Designing a nanobody against a fungal exonuclease domain

A histidine on a short helix stands out among the mostly small side chains of the surface considered here. The target is an exonuclease domain-containing protein from Agaricomycetes incertae sedis, possibly just one domain of it, and the binder is a 122-residue nanobody. All structures and binding effects below are computed estimates that would need testing in the lab.

Target: MSKLTSPTPALIIGLACTVVGVGPGGSTHMLASVAVVDYRGQTLLDTYVQPTMQVSDYRTATTGIVEGHLAPGSAMRFQDVQARVADLMKGKVVVGHSLWLDLSGTRVADAGAPEL

Starting nanobody: QVQLQESGGGLVQAGGSLRLSCAASGTMYRLNQTGWYRQAPGKERELVASIRKSGNIFYADSVKGRFTISRDNAKNTVYLQMNSLKPEDTAVYYCAVRAANLGEWFKRRMYWGQGTQVTVSS

Computed backbone of the complex, before any changes:
Amino acid sequence: MSKLTSPTPALIIGLACTVVGVGPGGSTHMLASVAVVDYRGQTLLDTYVQPTMQVSDYRTATTGIVEGHLAPGSAMRFQDVQARVADLMKGKVVVGHSLWLDLSGTRVADAGAPEL
Amino acid sequence: QVQLQESGGGLVQAGGSLRLSCAASGTMYRLNQTGWYRQAPGKERELVASIRKSGNIFYADSVKGRFTISRDNAKNTVYLQMNSLKPEDTAVYYCAVRAANLGEWFKRRMYWGQGTQVTVSS
Repeated sequence: MSKLTSPTPALIIGLACTVVGVGPGGSTHMLASVAVVDYRGQTLLDTYVQPTMQVSDYRTATTGIVEGHLAPGSAMRFQDVQARVADLMKGKVVVGHSLWLDLSGTRVADAGAPEL
Repeated sequence: QVQLQESGGGLVQAGGSLRLSCAASGTMYRLNQTGWYRQAPGKERELVASIRKSGNIFYADSVKGRFTISRDNAKNTVYLQMNSLKPEDTAVYYCAVRAANLGEWFKRRMYWGQGTQVTVSS
């Protein structure tokens, strides 16, 4: 019977997603910003994400996001963000990533990361 | 928790200049993005300029070429240099940051300052 060992702090990264509203009523979430930090709090990625659907509510009072943040030249394409985040998560224990799973359709790499 | 202190507002003649400062403090935090927003009476709060930790900068079209955002990381302070001011720039200017809370280093939240009045006379 094998047991998972606790990861060292150096294997831990944090993933934070910020979303805007899409669809009727603006209640559906779409990824608009991603930050990845290491265990020391050093930023590994901090980017806006270009919309894949038309935004109906930027939720600016809580997100700080406006249309210009998500424009080409300010934001990375969604596919590029997906690839970069997947690469950063390889071999890592990821915290705060459950919203990423919903928004990207990508499972977190098996590194012992807790799910919600 | 993050605390924000804006300064540098005031009354200025059209065509003049002001420099706003936003100093961030707190026991432990990680700043991801700082922005300046403004709100004129009867209008919605709008983004004026923002700067990400990476150094990437955004300006509203209404201020491009006249306003410059900059950051002093050693002081945890963000500046807004406002040149060629117009009466239309009259508003309360708010500093806002996205920062990670102590103990939740992966979760970012928006924090707002109390605002500083800028009045541009014609």

Numbering runs sequentially along each chain, with no antibody scheme. Each round mutates the best design so far, which I call the reference. The first reference is the starting nanobody, which has no reliably modelled binding position.

Round 1. Serine 50 to glutamine in CDR2 comes with lysine 107 to leucine and arginine 108 to lysine in CDR3. None of the old residues has dependable contacts. Consider this trio, which is predicted to worsen binding. The variant also fails to dock convincingly, so contacts cannot explain the drop. The reference stays.

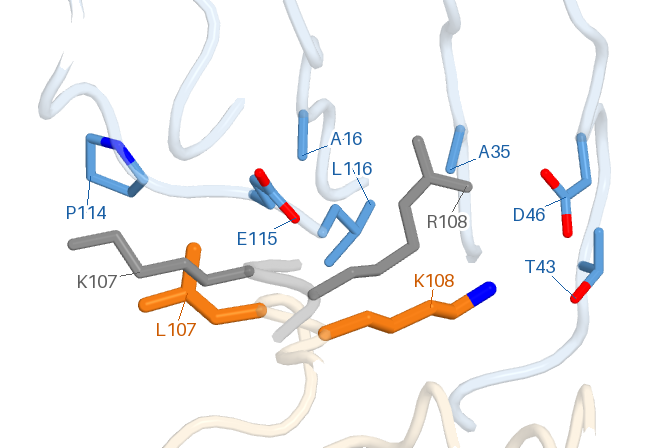
Arginine 108 to lysine and lysine 107 to leucine near target Ala16, Ala35 and Asp46, with old side chains gray, new ones orange and target residues blue. Dashes in these pictures mark polar contacts in a single prediction; the text counts only contacts that most of the models share.

Round 2. Arginine 52 to methionine changes a CDR2 residue with no known partner. The resulting nanobody is a tighter predicted binder than the reference. A credible complex appears, with Met52 against target Asp46 and Tyr48. A flexible, uncharged chain probably settles beside that ring more easily than arginine does. This becomes the reference.

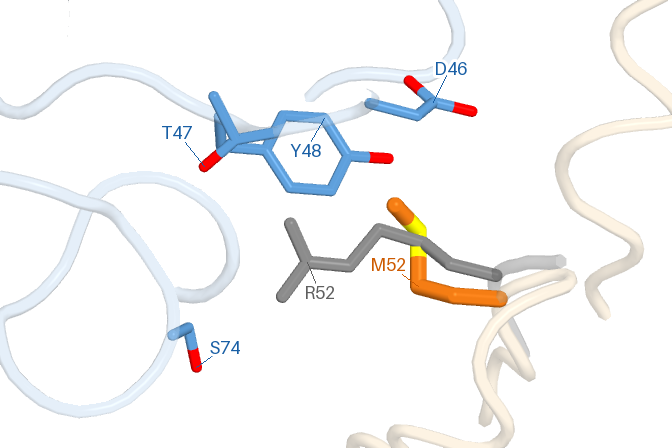
Arginine 52 to methionine, with target Asp46, Thr47 and Tyr48.

Round 3. The mutations are phenylalanine 58 to leucine in CDR2, plus arginine 108 to methionine and methionine 110 to phenylalanine in CDR3. On the target, Phe58 touches Gly68, Arg108 hydrogen-bonds to Ser33 and forms a salt bridge with Asp46, and Met110 lies on Thr62 and Gly64. The predicted consequence is strengthened binding. Leu58 adds target His69, Phe110 adds Thr63, and Met108 only grazes Ala16, Ala35 and Asp46. Binder Tyr29 and Arg30 also gain backbone hydrogen bonds. Better packing may outweigh the lost salt bridge, though no single mutation can be credited. All three are kept.

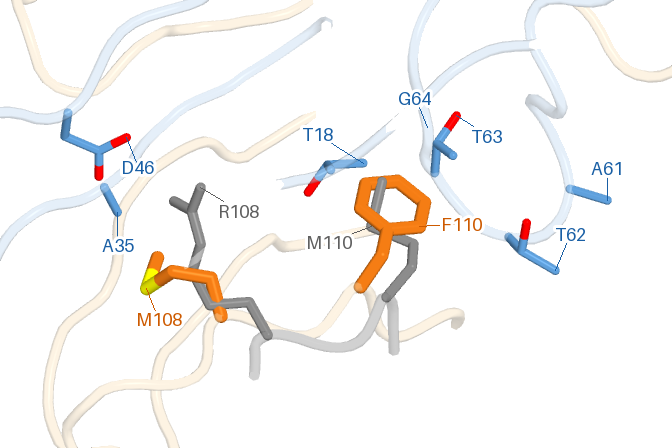
Methionine 110 to phenylalanine and arginine 108 to methionine, with target Asp46, Thr62, Thr63 and Gly64.

Round 4. Tyrosine 29 to valine replaces a CDR1 ring that rests on target Gly41 and hydrogen-bonds to the backbone there and at Arg40. In this variant, predicted recognition of the target is about the same. Val29 finds no lasting partner, and binder Arg30 and Trp105 lose some contacts, suggesting that these interactions contribute little. The reference stays.

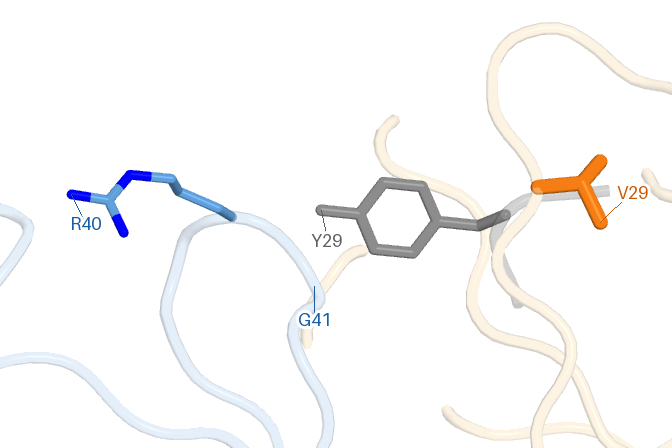
Tyrosine 29 to valine, with target Arg40 and Gly41.

Round 5. Leucine 58 to tyrosine alters the CDR2 contact with target Gly68 and His69. The variant's predicted engagement with the target fades sharply, and no trustworthy complex remains. Phenylalanine allowed docking here earlier, so the added hydroxyl may crowd the helix or lack a partner. Leu58 stays.

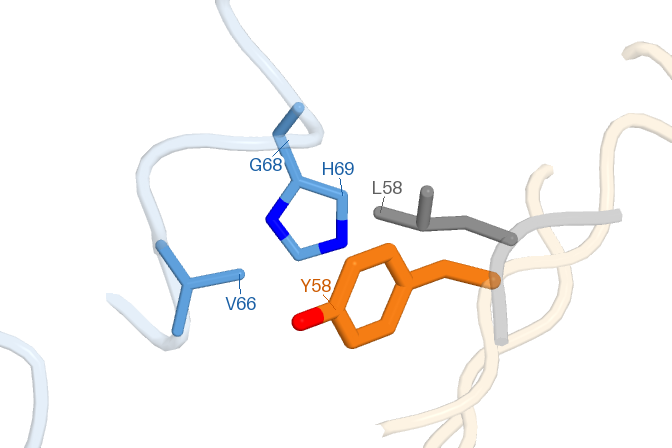
Leucine 58 to tyrosine, with target Val66, Gly68 and His69.

Round 6. Tyrosine 29 to isoleucine again removes the CDR1 ring and its bonds to target Arg40 and Gly41. Consider this mutation, which is expected to leave binding roughly alone. Ile29 makes no persistent contact, while binder Arg30 settles against target Gly41. Position 29 looks tolerant, and the reference is unchanged.

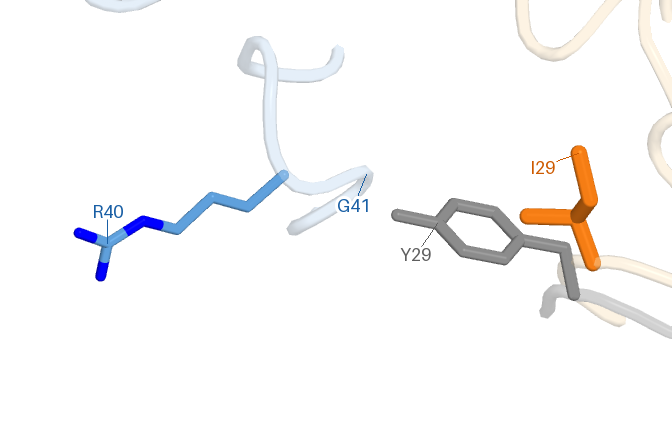
Tyrosine 29 to isoleucine, with target Arg40 and Gly41.

Round 7. Tryptophan 105 to phenylalanine joins phenylalanine 110 to asparagine in CDR3. Trp105 covers target Ile12 through Gly14 and Val37 through Tyr39, while Phe110 covers Thr62 through Gly64. The resulting nanobody is predicted to bind about as tightly as the reference. Phe105 loses steady contact, but Asn110 hydrogen-bonds to the target's Thr63 backbone, and binder Phe106 and Trp112 reach target Val37 and Gly64, respectively. These gains may offset the losses. Neither mutation is kept.

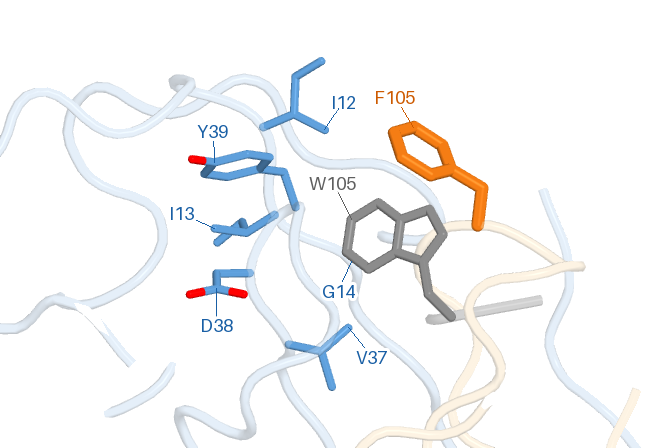
Tryptophan 105 to phenylalanine, with target Ile12, Gly14, Val37 and Tyr39.

Round 8. Serine 50 to proline replaces a CDR2 residue that touches and hydrogen-bonds to target His69. The predicted consequence is greatly weakened binding. The model can no longer place the nanobody reliably. Proline has no hydroxyl for that bond and may also distort the binder's strand. Ser50 stays.

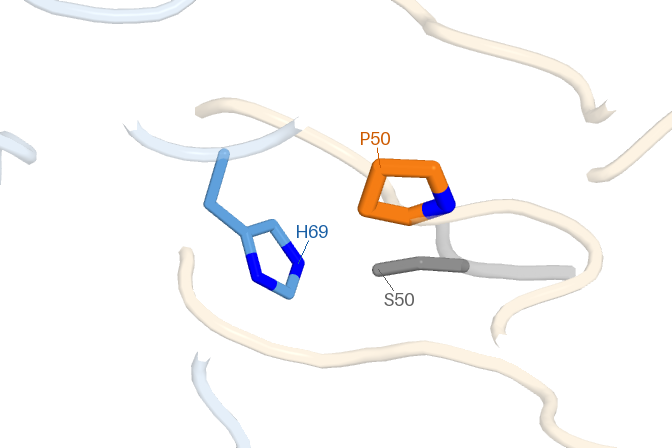
Serine 50 to proline, with target His69.

Round 9. Arginine 30 to tyrosine in CDR1 accompanies leucine 58 to isoleucine in CDR2. Arg30 hydrogen-bonds to target Thr43 and the Gly41 backbone, and Leu58 meets Gly68 and His69. In this variant, modelled recognition is essentially intact. Tyr30 holds no regular contact, and Ile58 keeps only target His69. The arginine's bonds seem dispensable, and a leucine-sized side chain appears adequate at 58. The reference stays.

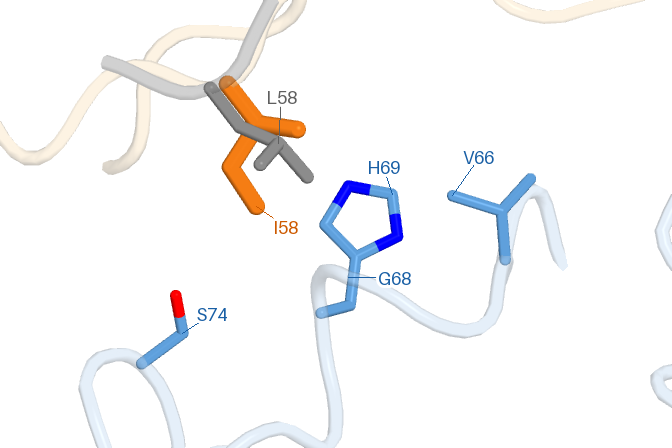
Leucine 58 to isoleucine, with target Val66, Gly68 and His69.

Round 10. Asparagine 32 to leucine removes a CDR1 hydrogen bond to target Asp46. The variant's predicted engagement intensifies. Leu32 packs against that aspartate, and binder Trp105 and Phe106 gain target Val95 and Val37, respectively, although binder Tyr29 and Arg98 lose contacts. Nonpolar packing across these strands is probably worth more than the hydrogen bond. Leu32 is carried forward.

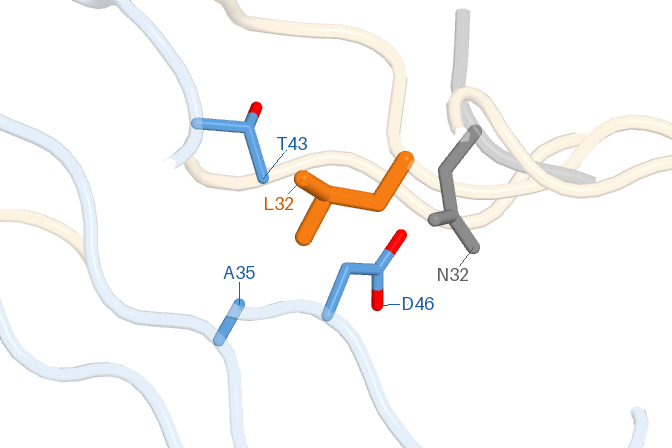
Asparagine 32 to leucine, with target Ala35, Thr43 and Asp46.

Round 11. Leucine 58 to glycine removes the CDR2 side chain lying on target Gly68 and His69. Consider this mutation, which is predicted to worsen binding severely. No dependable docking survives. Glycine presumably leaves the helix uncovered and may loosen the binder's backbone too. The reference stays.

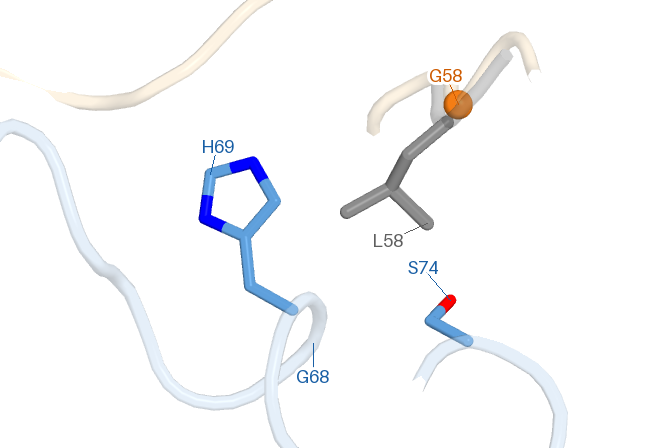
Leucine 58 to glycine, laid onto the earlier design's pose, with target Gly68, His69 and Ser74.

Round 12. Arginine 98 to lysine changes a CDR3 residue that only brushes target Ser33, Asp46, Tyr48 and Thr63. The result is a looser predicted binder than the reference. Lys98 forms a salt bridge with target Asp46, but binder Leu32 loses its packing there. The charge pair may not repay that loss, so Arg98 stays.

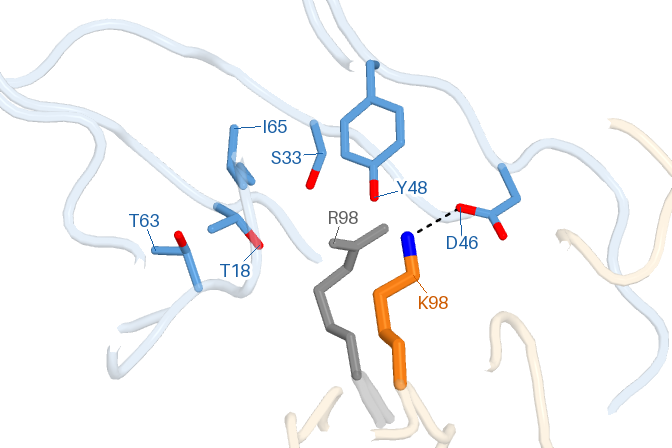
Arginine 98 to lysine, with target Ser33, Asp46, Tyr48 and Thr63.

Round 13. Leucine 32 to tryptophan in CDR1 comes with leucine 58 to phenylalanine in CDR2. The leucines touch target Asp46 and the Gly68–His69 pair, respectively. The predicted consequence is weakened binding. Trp32 lies on target Ala35, Val37 and Thr43, Phe58 misses His69, and binder Trp105 takes over from Phe106 at target Gly14 and Val37. Either ring could be too bulky, and neither is kept.

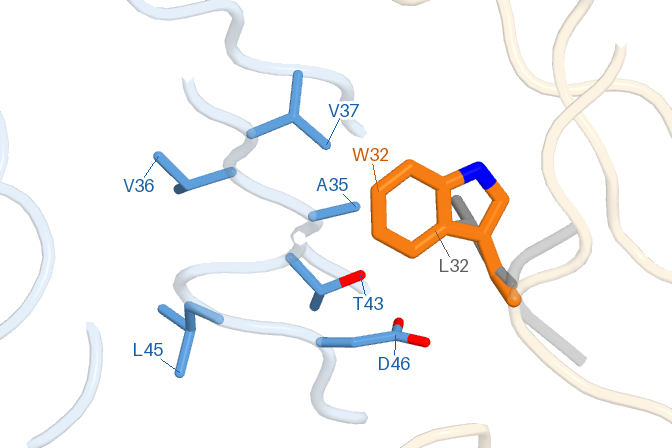
Leucine 32 to tryptophan, with target Ala35, Val37, Thr43 and Asp46.

Round 14. Methionine 52 to phenylalanine alters the CDR2 contact with target Asp46 and Tyr48. In this variant, predicted recognition is poorer. The nanobody shifts, and Phe52 meets target Tyr48 and His69 while leaving Asp46. The rigid ring probably cannot fit where methionine bends into place. Met52 stays.

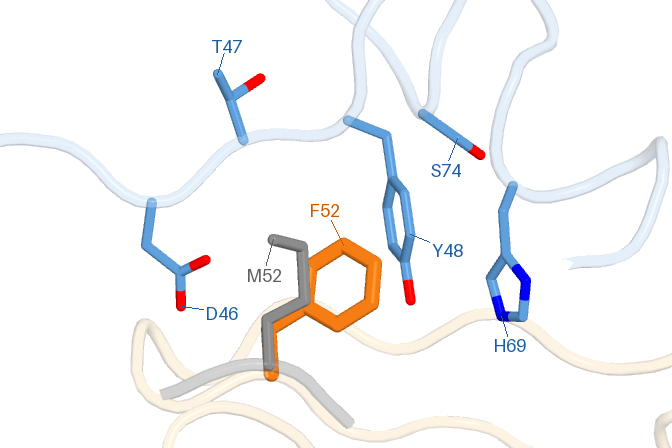
Methionine 52 to phenylalanine, with target Asp46, Tyr48 and His69.

Round 15. Serine 50 to asparagine changes the CDR2 hydrogen-bond partner of target His69. The variant's engagement is expected to fade. Asn50 still makes that bond, so the contacts do not explain the loss, though space may be tight. The reference stays.

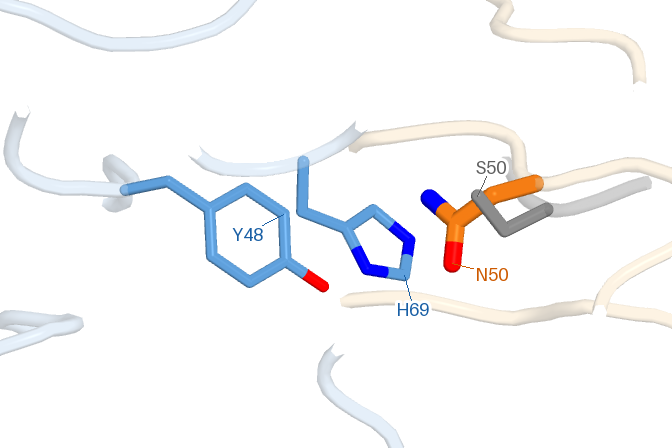
Serine 50 to asparagine, with target Tyr48 and His69.

Round 16. Arginine 30 to isoleucine in CDR1 joins arginine 109 to valine in CDR3. Arg30 rests on target Gly41, and Arg109 has no regular partner. Consider this pair, which is predicted to improve binding. Ile30 keeps target Gly41 and adds Val37, while Val109 makes no lasting contact. Extra hydrophobic packing is a plausible reason, but the two effects cannot be separated. Both are carried forward.

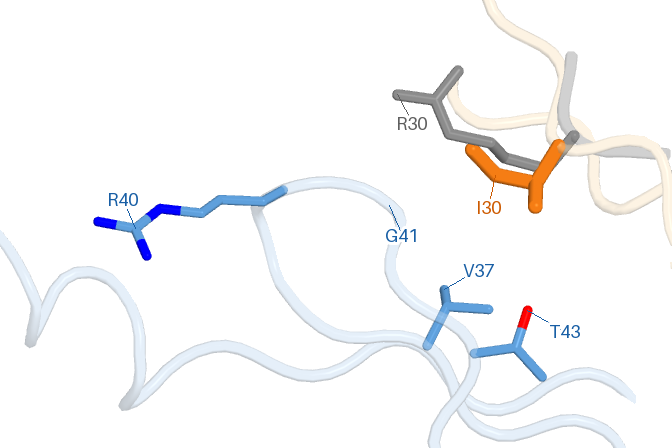
Arginine 30 to isoleucine, with target Val37, Arg40 and Gly41.

Round 17. Alanine 100 to valine enlarges a CDR3 residue with no consistent target contact. The resulting nanobody is a tighter predicted binder than the reference. Val100 lightly touches target Ala16 and Ala35, and binder Arg98 gains a hydrogen bond to target Tyr48. Valine may fill a small gap or steady the loop. It is kept.

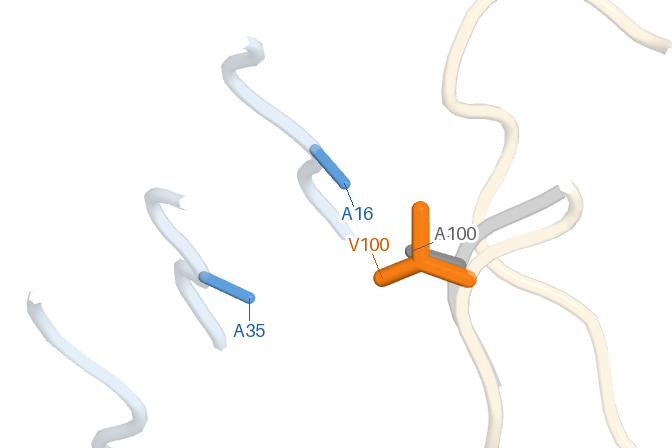
Alanine 100 to valine, with target Ala16 and Ala35.

The round 17 design is the best overall, with a confidently modelled interface and far better predicted binding than the start.

Final nanobody: QVQLQESGGGLVQAGGSLRLSCAASGTMYILLQTGWYRQAPGKERELVASIMKSGNILYADSVKGRFTISRDNAKNTVYLQMNSLKPEDTAVYYCAVRAVNLGEWFKMVFYWGQGTQVTVSS

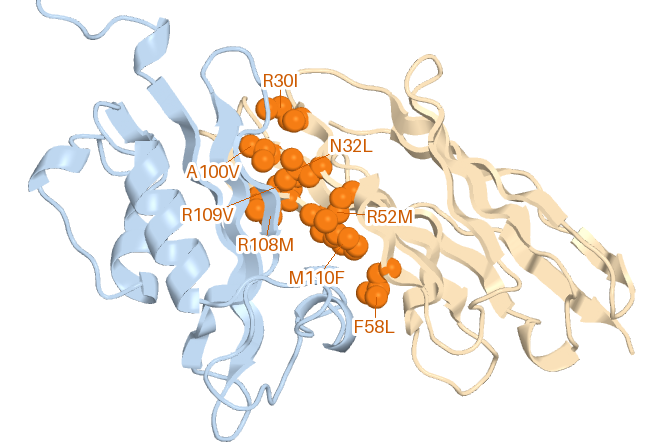
The final complex, with the target pale blue, the binder pale orange and side chains that differ from the start as orange spheres.

Across the target's strands, the predictions favor nonpolar binder residues: Ile30 on Val37 and Gly41, Trp105 and Phe106 around Val95, Met108 on Ala16 and Cys17, and Val100 nearby. Around target Asp46 and Tyr48, they favor packing from Leu32 and a flexible Met52, with Gln33 and Arg98 hydrogen-bonding to the tyrosine and Arg98 pairing with the aspartate. The target's Ala61–Gly64 loop takes aromatics, namely Phe110 and framework Tyr37 and Trp112. Target His69 appears most demanding, preferring a small hydrogen-bonding Ser50 and a medium aliphatic side chain at 58, with framework Leu47 alongside.

Binder position 29 seems forgiving. The predictions argue against proline or asparagine at 50, glycine or tyrosine at 58, arginine or phenylalanine at 52, lysine at 98, and large rings at 32 and 58 together.